# Substitutions in a minibinder against ribosomal protein bL9

The target was large ribosomal subunit protein bL9 from Corynebacterium.

Target sequence: MKLILTAAVDNLGVEGDIVEVKPGYGRNYLLPRGLAVVATKGSQKHAEELIRARQSKLVRDRDHARELKEQLDALEGVSITVKTSEKGKLFGSVMASDVAKAIAEANGPTVDSSMIKLDKGHVKTTGSFSAPVVLASDIEAVVNFEVVASNAK

Starting binder sequence: PGYFEEQLAGVESPRLRRELRRLYDRLRRGEISAIEFLLAAEEAMRRHGEPPNRALALYLAYFADRDQ

Computed backbone of the complex, before any changes:
């Protein structure tokens, strides 16, 4: 029996694969669980079109992430201005949202603060810092930034 | 033959089955496109805690039924 997989199935294939299986395996396991659908001219045509479109989007999303990594890794002039005590300690902490804003102000790409891995309280003084930016599961940039004092001058 | 009905029968939740059948009826009446059906079915599956691969199976079964 000829089927189109609608999910990955161990030792058989991945979504979109056309497979030939024993009729019992198809009728009693794959079809009832929504793991496959019968392969006809119509179902095959629409599966091929839809899955191809999804794969092309995934490739474009990863290419975009690599472009962002190159931009962020090379970005200079990222600075965050903060208020400090007389001893140079921050009155608060630098948050991922502060870094995201500073990237944009330095003419960098727009990144969501959720992508920036900066623990609360990690930055406690002025100086030079870096933070990882997770753009995809296997694509990570490092943004360098300066924390500078805004004290009354 | 009823490839769509076979796929729908594998949905255990009666509430989800009714929701998917309503979407299918709208699809058959031409009120929504097949892609709109797929997207709405995926959302319905997610709301009920079901993996969305069944929505793709229902979508393709609709076209398999039409080849007869």
């Amino acid at each position: 029996m000829k089927l189109i997989l609608t999910a990955a199935v161990d030792n058989l294939g991945v979504e979109g694969d056309i497979v030939e299986v024993k009729p019992g395996y198809g009728r009693n396991y794959l079809l009832p669980r929504g793991l496959a659908v019968v392969a006809t001219k119509g179902s095959q045509k629409h599966a091929e079109e839809l899955i191809r479109a999804r794969q092309s989007k995934l490739v474009r999303d990863r290419d975009h992430a690599r472009e962002l990594k190159e931009q962020l890794d090379a970005l200079e002039g990222v600075s965050i201005t903060v208020k400090t005590s007389e001893k140079g300690k921050l009155f608060g902490s630098v948050m991922a949202s502060d870094v995201a804003k500073a990237i944009a102000e330095a003419n960098g790409p727009t990144v969501d603060s959720s992508m920036i891995k900066l623990d609360k309280g990690h930055v406690k003084t002025t100086g030079s810092f870096s933070a990882p930016v997770v753009l995809a599961s296997d694509i990570e940039a490092v943004v360098n930034f300066e924390v500078v004092a805004s004290n009354a001058k | 033959p009823g490839y769509f009905e076979e796929q729908l029968a594998g949905v255990e939740s009666p509430r989800l089955r009714r929701e998917l059948r309503r979407l299918y009826d709208r699809l058959r009446r031409g009120e929504i496109s097949a892609i709109e059906f797929l997207l709405a079915a995926e959302e319905a599956m997610r709301r009920h805690g079901e993996p969305p691969n069944r929505a793709l199976a229902l979508y393709l079964a609709y076209f398999a039924d039409r080849d007869q």

All structures and binding outcomes described here were predicted from models of the target–binder complex, and none was measured.

## Helix 3 and the later turns of helix 4

The first design changed E to M at position 42, in binder helix 3, and this substitution was predicted to be binding-neutral. E42 had formed a salt bridge with target R54, whereas the uncharged methionine found no stable partner. Elsewhere, binder L60 gained contact with target S43, and binder A57 lost contact with target G34. The salt bridge appeared dispensable, but the starting sequence remained the best design so far.

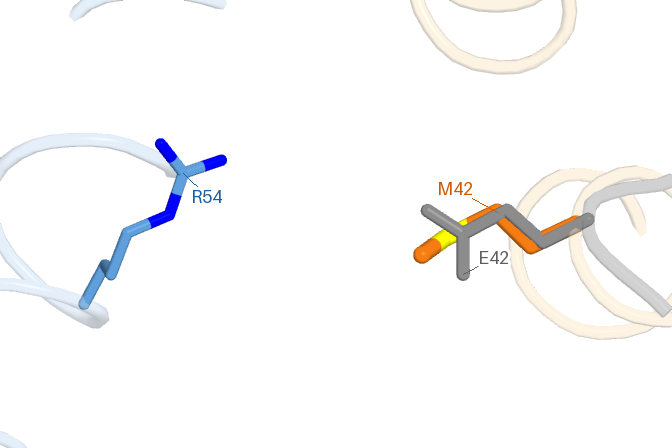
E to M at position 42 near target R54, with the old side chain in gray, the new one in orange and the target in blue. These views use one predicted model apiece and draw its polar contacts as dashes; the text follows the consensus of the predictions, so the two can differ.

With F changed to Y at position 63, in helix 4, binding was expected to stay about the same. Both rings lay against target H46, so the added hydroxyl seemed to be tolerated without contributing anything. F63 was retained.

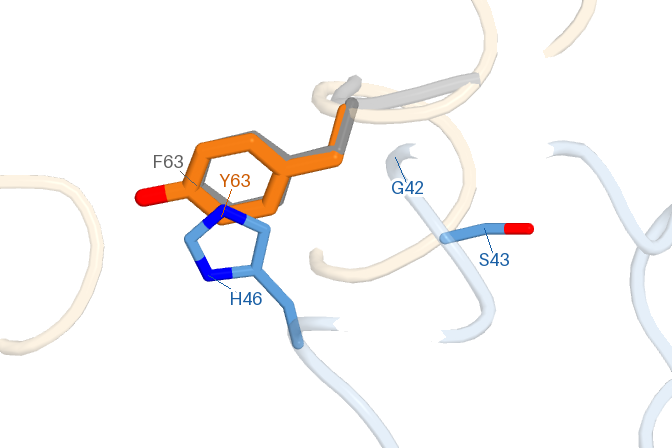
F to Y at position 63, with target G42, S43 and H46.

Against the best design so far, the variant with L to I at position 60 lost on predicted affinity. From the middle of helix 4, leucine had packed against target V37, H46 and A47. Isoleucine kept V37 and A47 and reached I4 and S43, but gave up H46. Binder D67 also lost its hydrogen bond to the backbone of target K41. New contacts from binder Q7 and I35 did not compensate. Isoleucine branches closer to the backbone, and that shape probably fitted this site less well, so L60 stayed.

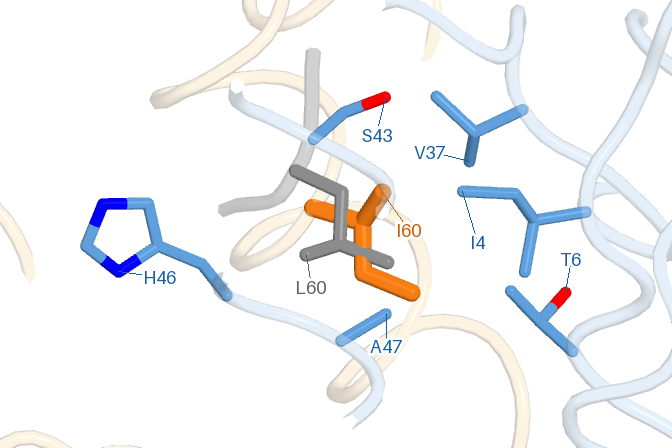
L to I at position 60, with target I4, T6, V37, S43, H46 and A47.

## The N-terminal region and helix 4

The next design combined G to P at position 2, in helix 1, with S to D at position 13, in a loop. Together they were predicted to favor binding. Neither position made steady contact with the target before or after. Elsewhere, binder E6 and R54 gained contacts with target L31 and binder F63 reached target G42, while binder Y59 left target L50. Proline can stabilize the start of a helix and aspartate can cap one, so the effect may have come through the binder's own fold. The two contributions could not be separated, and both substitutions entered the best design so far.

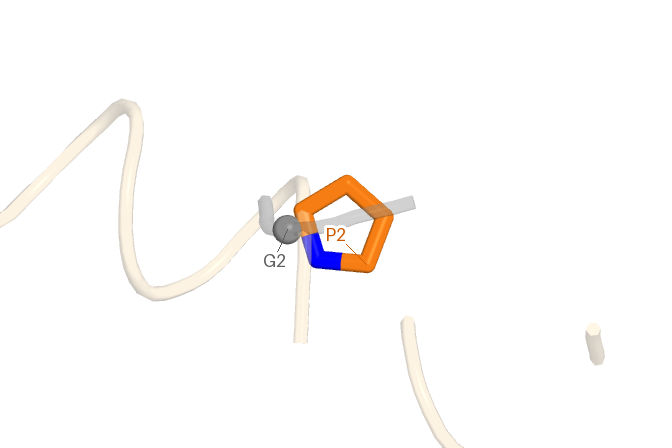
G to P at position 2, with no target residue close enough to be drawn.

When F was changed to N at position 63, the modeled interaction weakened. The phenyl ring had covered target G42 and H46, while the small, polar asparagine only grazed S43 and H46. The binder also lost its contacts with target L31 and the packing of A64 on target T40, although helix 3 gained contacts with target L50 and R54. Given the tolerance for tyrosine, this position appeared to benefit from a broad aromatic surface, and F63 was kept.

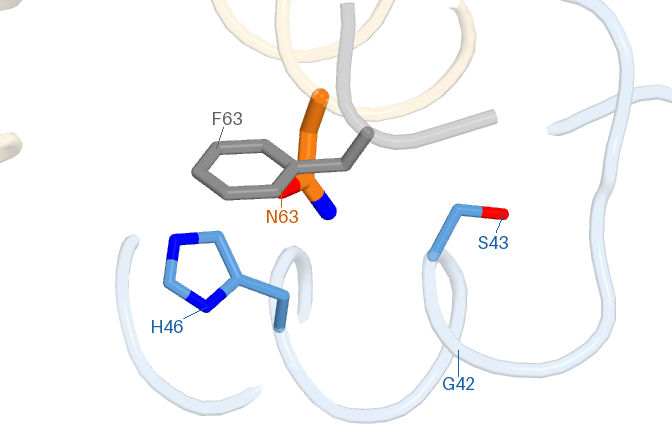
F to N at position 63, with target G42, S43 and H46.

The variant with L to I at position 56, in helix 4, roughly tied with the best design so far on predicted affinity. Leucine had touched target T6 and E15, and isoleucine touched only T6. Binder Y59 regained target L50, while binder A57 lost T6. Position 56 seemed less sensitive to branching than position 60, but the substitution was not adopted.

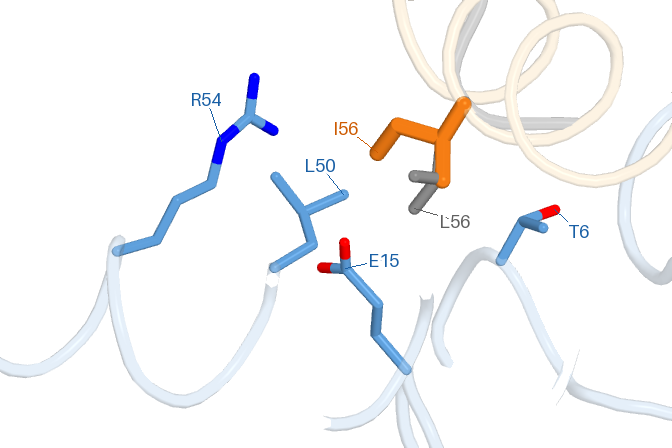
L to I at position 56, with target T6, E15, L50 and R54.

Changing P to K at position 52, at the start of helix 4, favored binding in the model. Neither residue had a lasting contact with the target. Binder Y59 picked up target L50 and binder F63 lost target G42, an exchange that did not explain the gain. Replacing the rigid proline may have let the helix settle differently. This became the best design so far, carrying P2, D13 and K52.

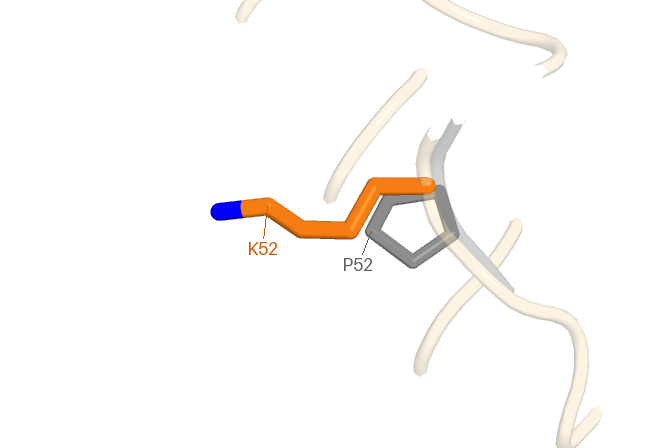
P to K at position 52, with no target residue near enough to be shown.

When E to R at position 42 was combined with F to Y at position 63, binding was expected to weaken. R42 lost the salt bridge to target R54 and made no steady contact in its place. Y63 packed against target G42 and H46, and binder L60 gained target S43. Tyrosine alone had been neutral in an earlier design, so a positive charge facing the target's arginine was the more likely cause, although this was not tested separately. Neither substitution was kept.

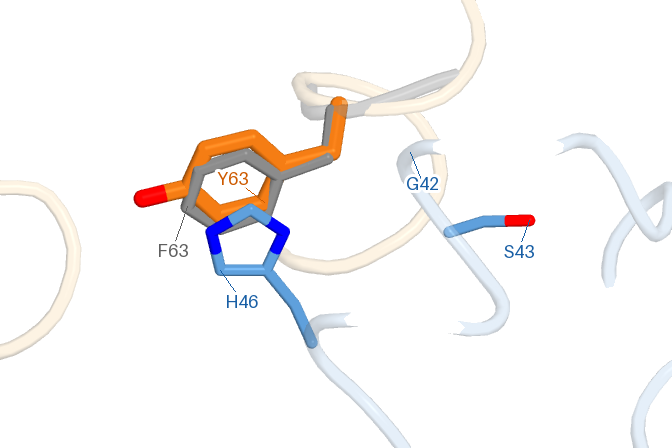
F to Y at position 63 in the paired design, with target G42, S43 and H46.

## The central face of helix 4 and neighboring positions

The variant with R to H at position 54 and L to F at position 60 lost heavily on predicted affinity. Binder R54 had hydrogen-bonded to the backbone of target L31 and P32 and lain against R33 and G34, while L60 had packed on target V37, H46 and A47. The variant could not be placed on the target with confidence, so its contacts were unknown. Histidine lacks arginine's reach, and phenylalanine may have been too bulky, but either or both could have been responsible. The pair was discarded.

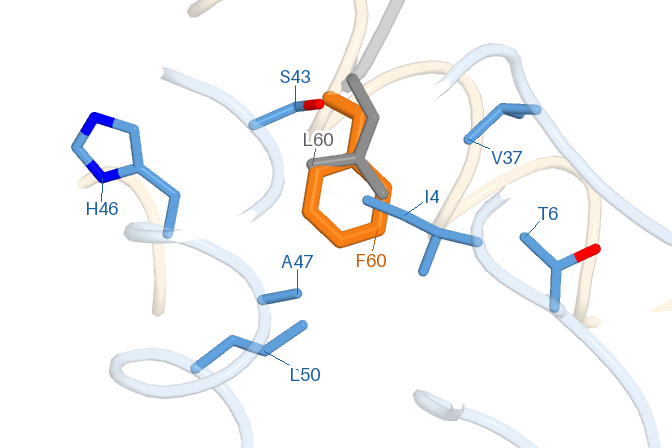
L to F at position 60, with target I4, T6, V37, S43, H46, A47 and L50.

Applied to the best design so far, A to H at position 57 was predicted to disfavor binding strongly. The alanine methyl group had rested against target T6, and the histidine variant gave no reliable binding arrangement. Helix 4 probably passed too close to the target here to admit a ring. A57 was retained.

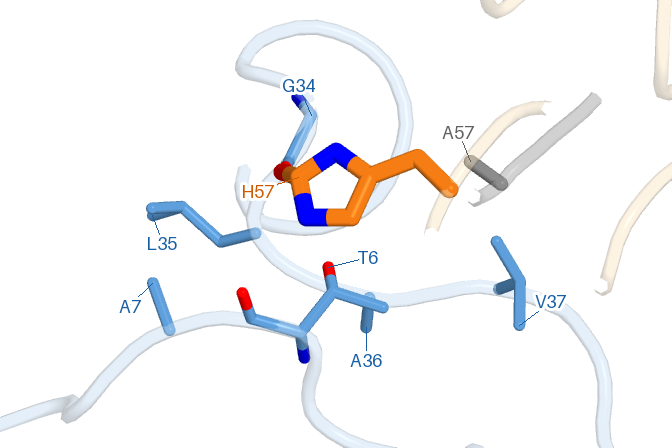
A to H at position 57, with target T6, A7, G34, L35, A36 and V37.

With R changed to Q at position 54, modeled binding weakened greatly. Glutamine only brushed target P32, R33 and G34, and arginine's hydrogen bonds to the backbone of target L31 and P32 were gone. Binder E6 also lost target L31. This single substitution showed how much the prediction depended on binder R54, probably because its long side chain delivered a positively charged hydrogen-bond donor to exposed backbone carbonyls. The arginine stayed.

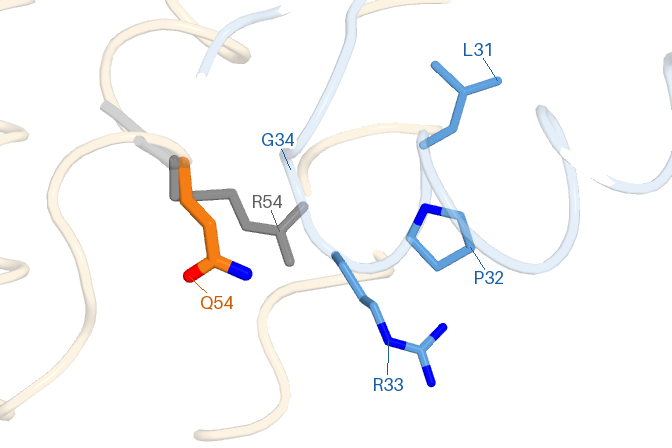
R to Q at position 54, with target L31, P32, R33 and G34.

The variant with E to M at position 42 and A to V at position 64 fell behind the best design so far on predicted affinity. M42 again lacked the salt bridge, while V64, in helix 4, touched target T40 as alanine had. The binder lost its contacts with target L31 and that of A57 with target T6, although Y59 and F63 gained contacts with target H46 and G42, respectively. Since M42 had earlier been neutral, the branched valine may have nudged the helix out of place, but it was not tested alone. Neither substitution was carried forward.

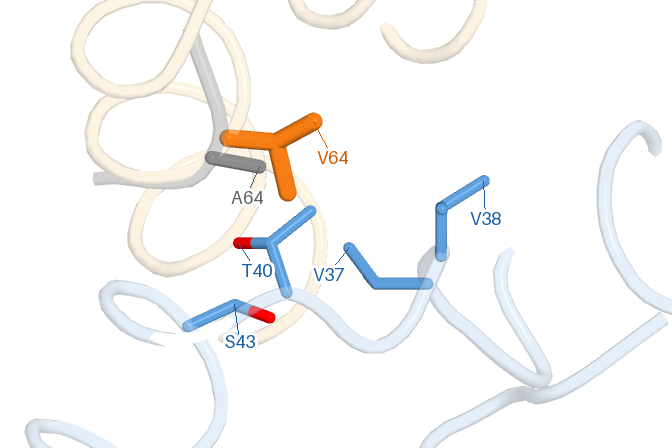
A to V at position 64, with target V37, V38, T40 and S43.

Changing A to H at position 61, in helix 4, strongly disfavored binding in the model. Alanine had made only glancing contact with target V37, and with histidine no dependable complex emerged. The light contact evidently did not mean that there was room for a ring, and A61 was kept.

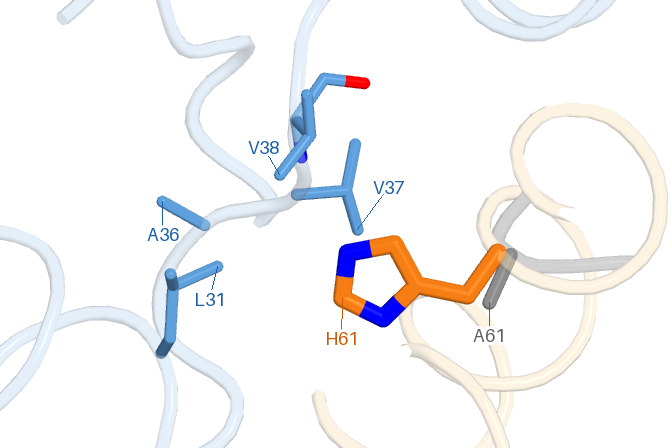
A to H at position 61, with target L31, A36, V37 and V38.

When R to F at position 54 was applied with F to L at position 63, binding was expected to weaken sharply. The variant had no trustworthy placement on the target. Phenylalanine could not supply arginine's hydrogen bonds to the backbone of target L31 and P32, and leucine removed the ring that had lain on target H46. The loss agreed with earlier results at both positions and could not be assigned to one. Both substitutions were dropped.

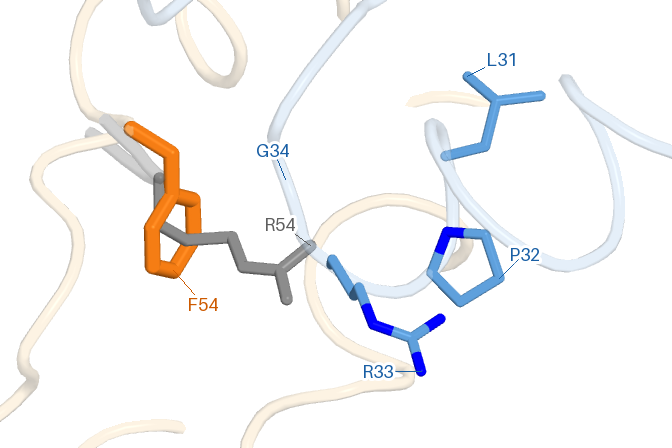
R to F at position 54, with the variant laid onto the earlier design's pose beside target L31, P32, R33 and G34.

Against the best design so far, the variant with Y to F at position 3, in helix 1, and A to L at position 61 lost by a wide margin on predicted affinity. F3 still packed against target V38, and L61 made fuller contact with target V37 than alanine had. However, binder Q7 lost its hydrogen bond to the backbone of target A36, and binder E6 and R54 lost target L31. As with histidine, extra bulk at position 61 may have held the binder away from the target, although a role for the missing tyrosine hydroxyl could not be excluded. Y3 and A61 remained.

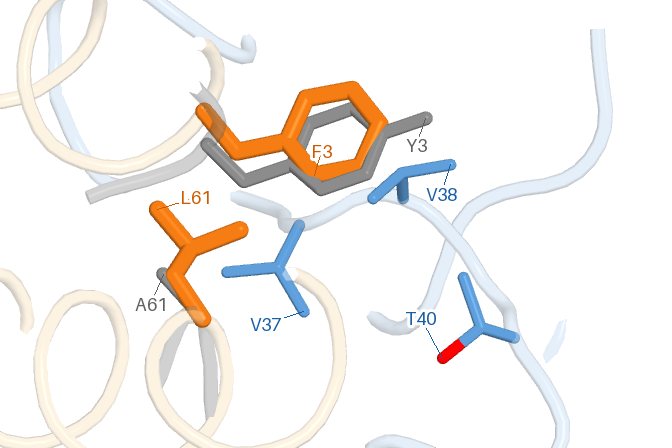
Y to F at position 3 and A to L at position 61, with target V37, V38 and T40.

## The first turns of helix 4

Applied to the best design so far, N to H at position 53 was predicted to favor binding. Asparagine had packed on target A7 and hydrogen-bonded to the backbone of target R33 and G34. Histidine kept the G34 hydrogen bond and spread across target T6, A7, G34 and L35. The bond to R33 disappeared, as did the contacts of binder R54 with target L31 and G34 and of binder A57 with target T6. Broader packing by a ring that could still hydrogen-bond appeared to outweigh these losses, and H53 joined the best design so far.

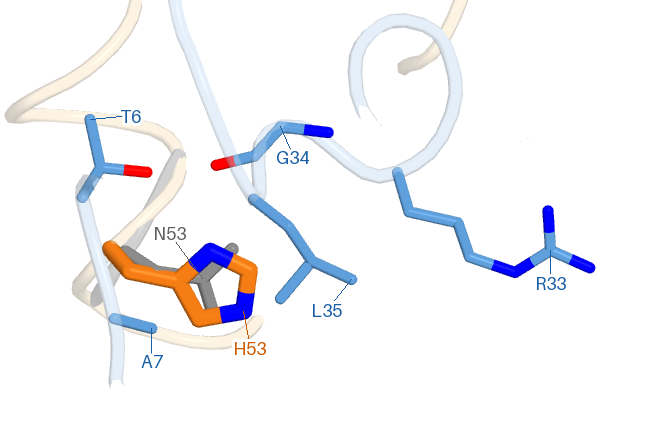
N to H at position 53, with target T6, A7, R33, G34 and L35.

When L was changed to F at position 56, predicted binding remained essentially unchanged. Phenylalanine preserved the contacts with target T6 and E15 and added A47, L50 and I51, while binder L60 gained target S43. The wider contact brought no clear benefit. Together with the isoleucine result, this suggested that the position accepted hydrophobic side chains of varied shape. L56 was retained.

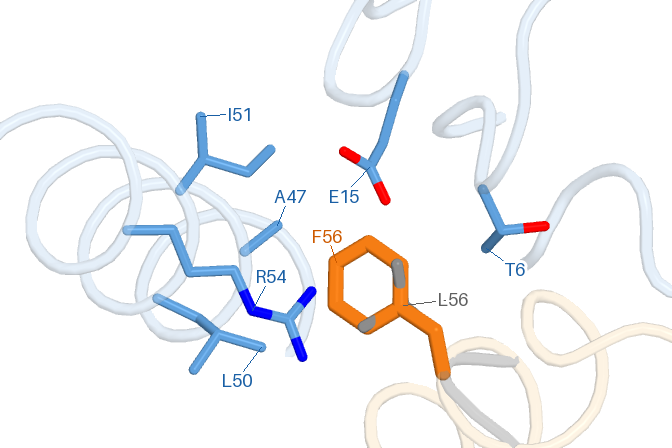
L to F at position 56, with target T6, E15, A47, L50, I51 and R54.

## The whole interface

The best design overall carried G to P at position 2, S to D at position 13, P to K at position 52 and N to H at position 53. It was predicted to bind far better than the starting design, with a confidently modeled interface. Of the substituted residues, only H53 made steady contact with the target.

Final binder sequence: PPYFEEQLAGVEDPRLRRELRRLYDRLRRGEISAIEFLLAAEEAMRRHGEPKHRALALYLAYFADRDQ

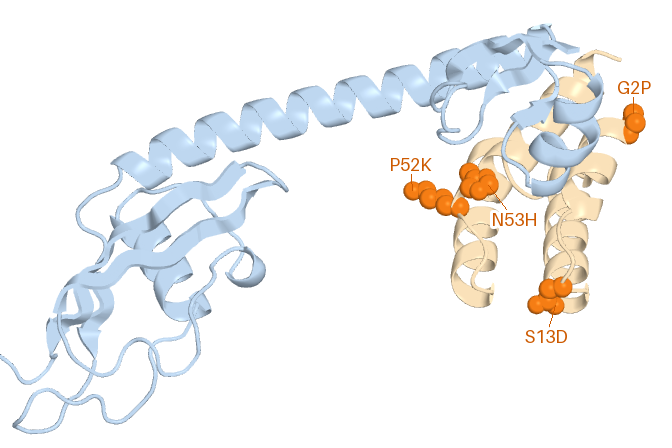
The final complex, with the target in pale blue, the binder in pale orange and the side chains that differ from the start as orange spheres.

The predictions favored a binder whose interface was carried mainly by helix 4. They called for arginine at position 54 to hydrogen-bond with the target backbone at P32, and histidine at position 53 to both pack and hydrogen-bond around target G34. Leucine suited position 60, against target V37, H46 and A47, and an aromatic ring suited position 63, against target H46. Alanine was favored at positions 57 and 61 and, less certainly, at 64. Position 56 accepted leucine, isoleucine or phenylalanine. Away from the contact surface, the models preferred K52 and the pair P2 and D13.

Supporting contacts, not tested individually, came from binder Y3, E6 and Q7 against target V38, L31 and A36, respectively, from binder L38 and Y59 against target L50, and from binder D67 at target T40 to G42. The salt bridge from binder E42 to target R54 appeared optional, though a positive charge at position 42 was suspect. Above all, the predictions argued against replacing binder R54 or adding bulk at positions 57 and 61, and they also disfavored isoleucine at position 60 and a small polar residue at position 63.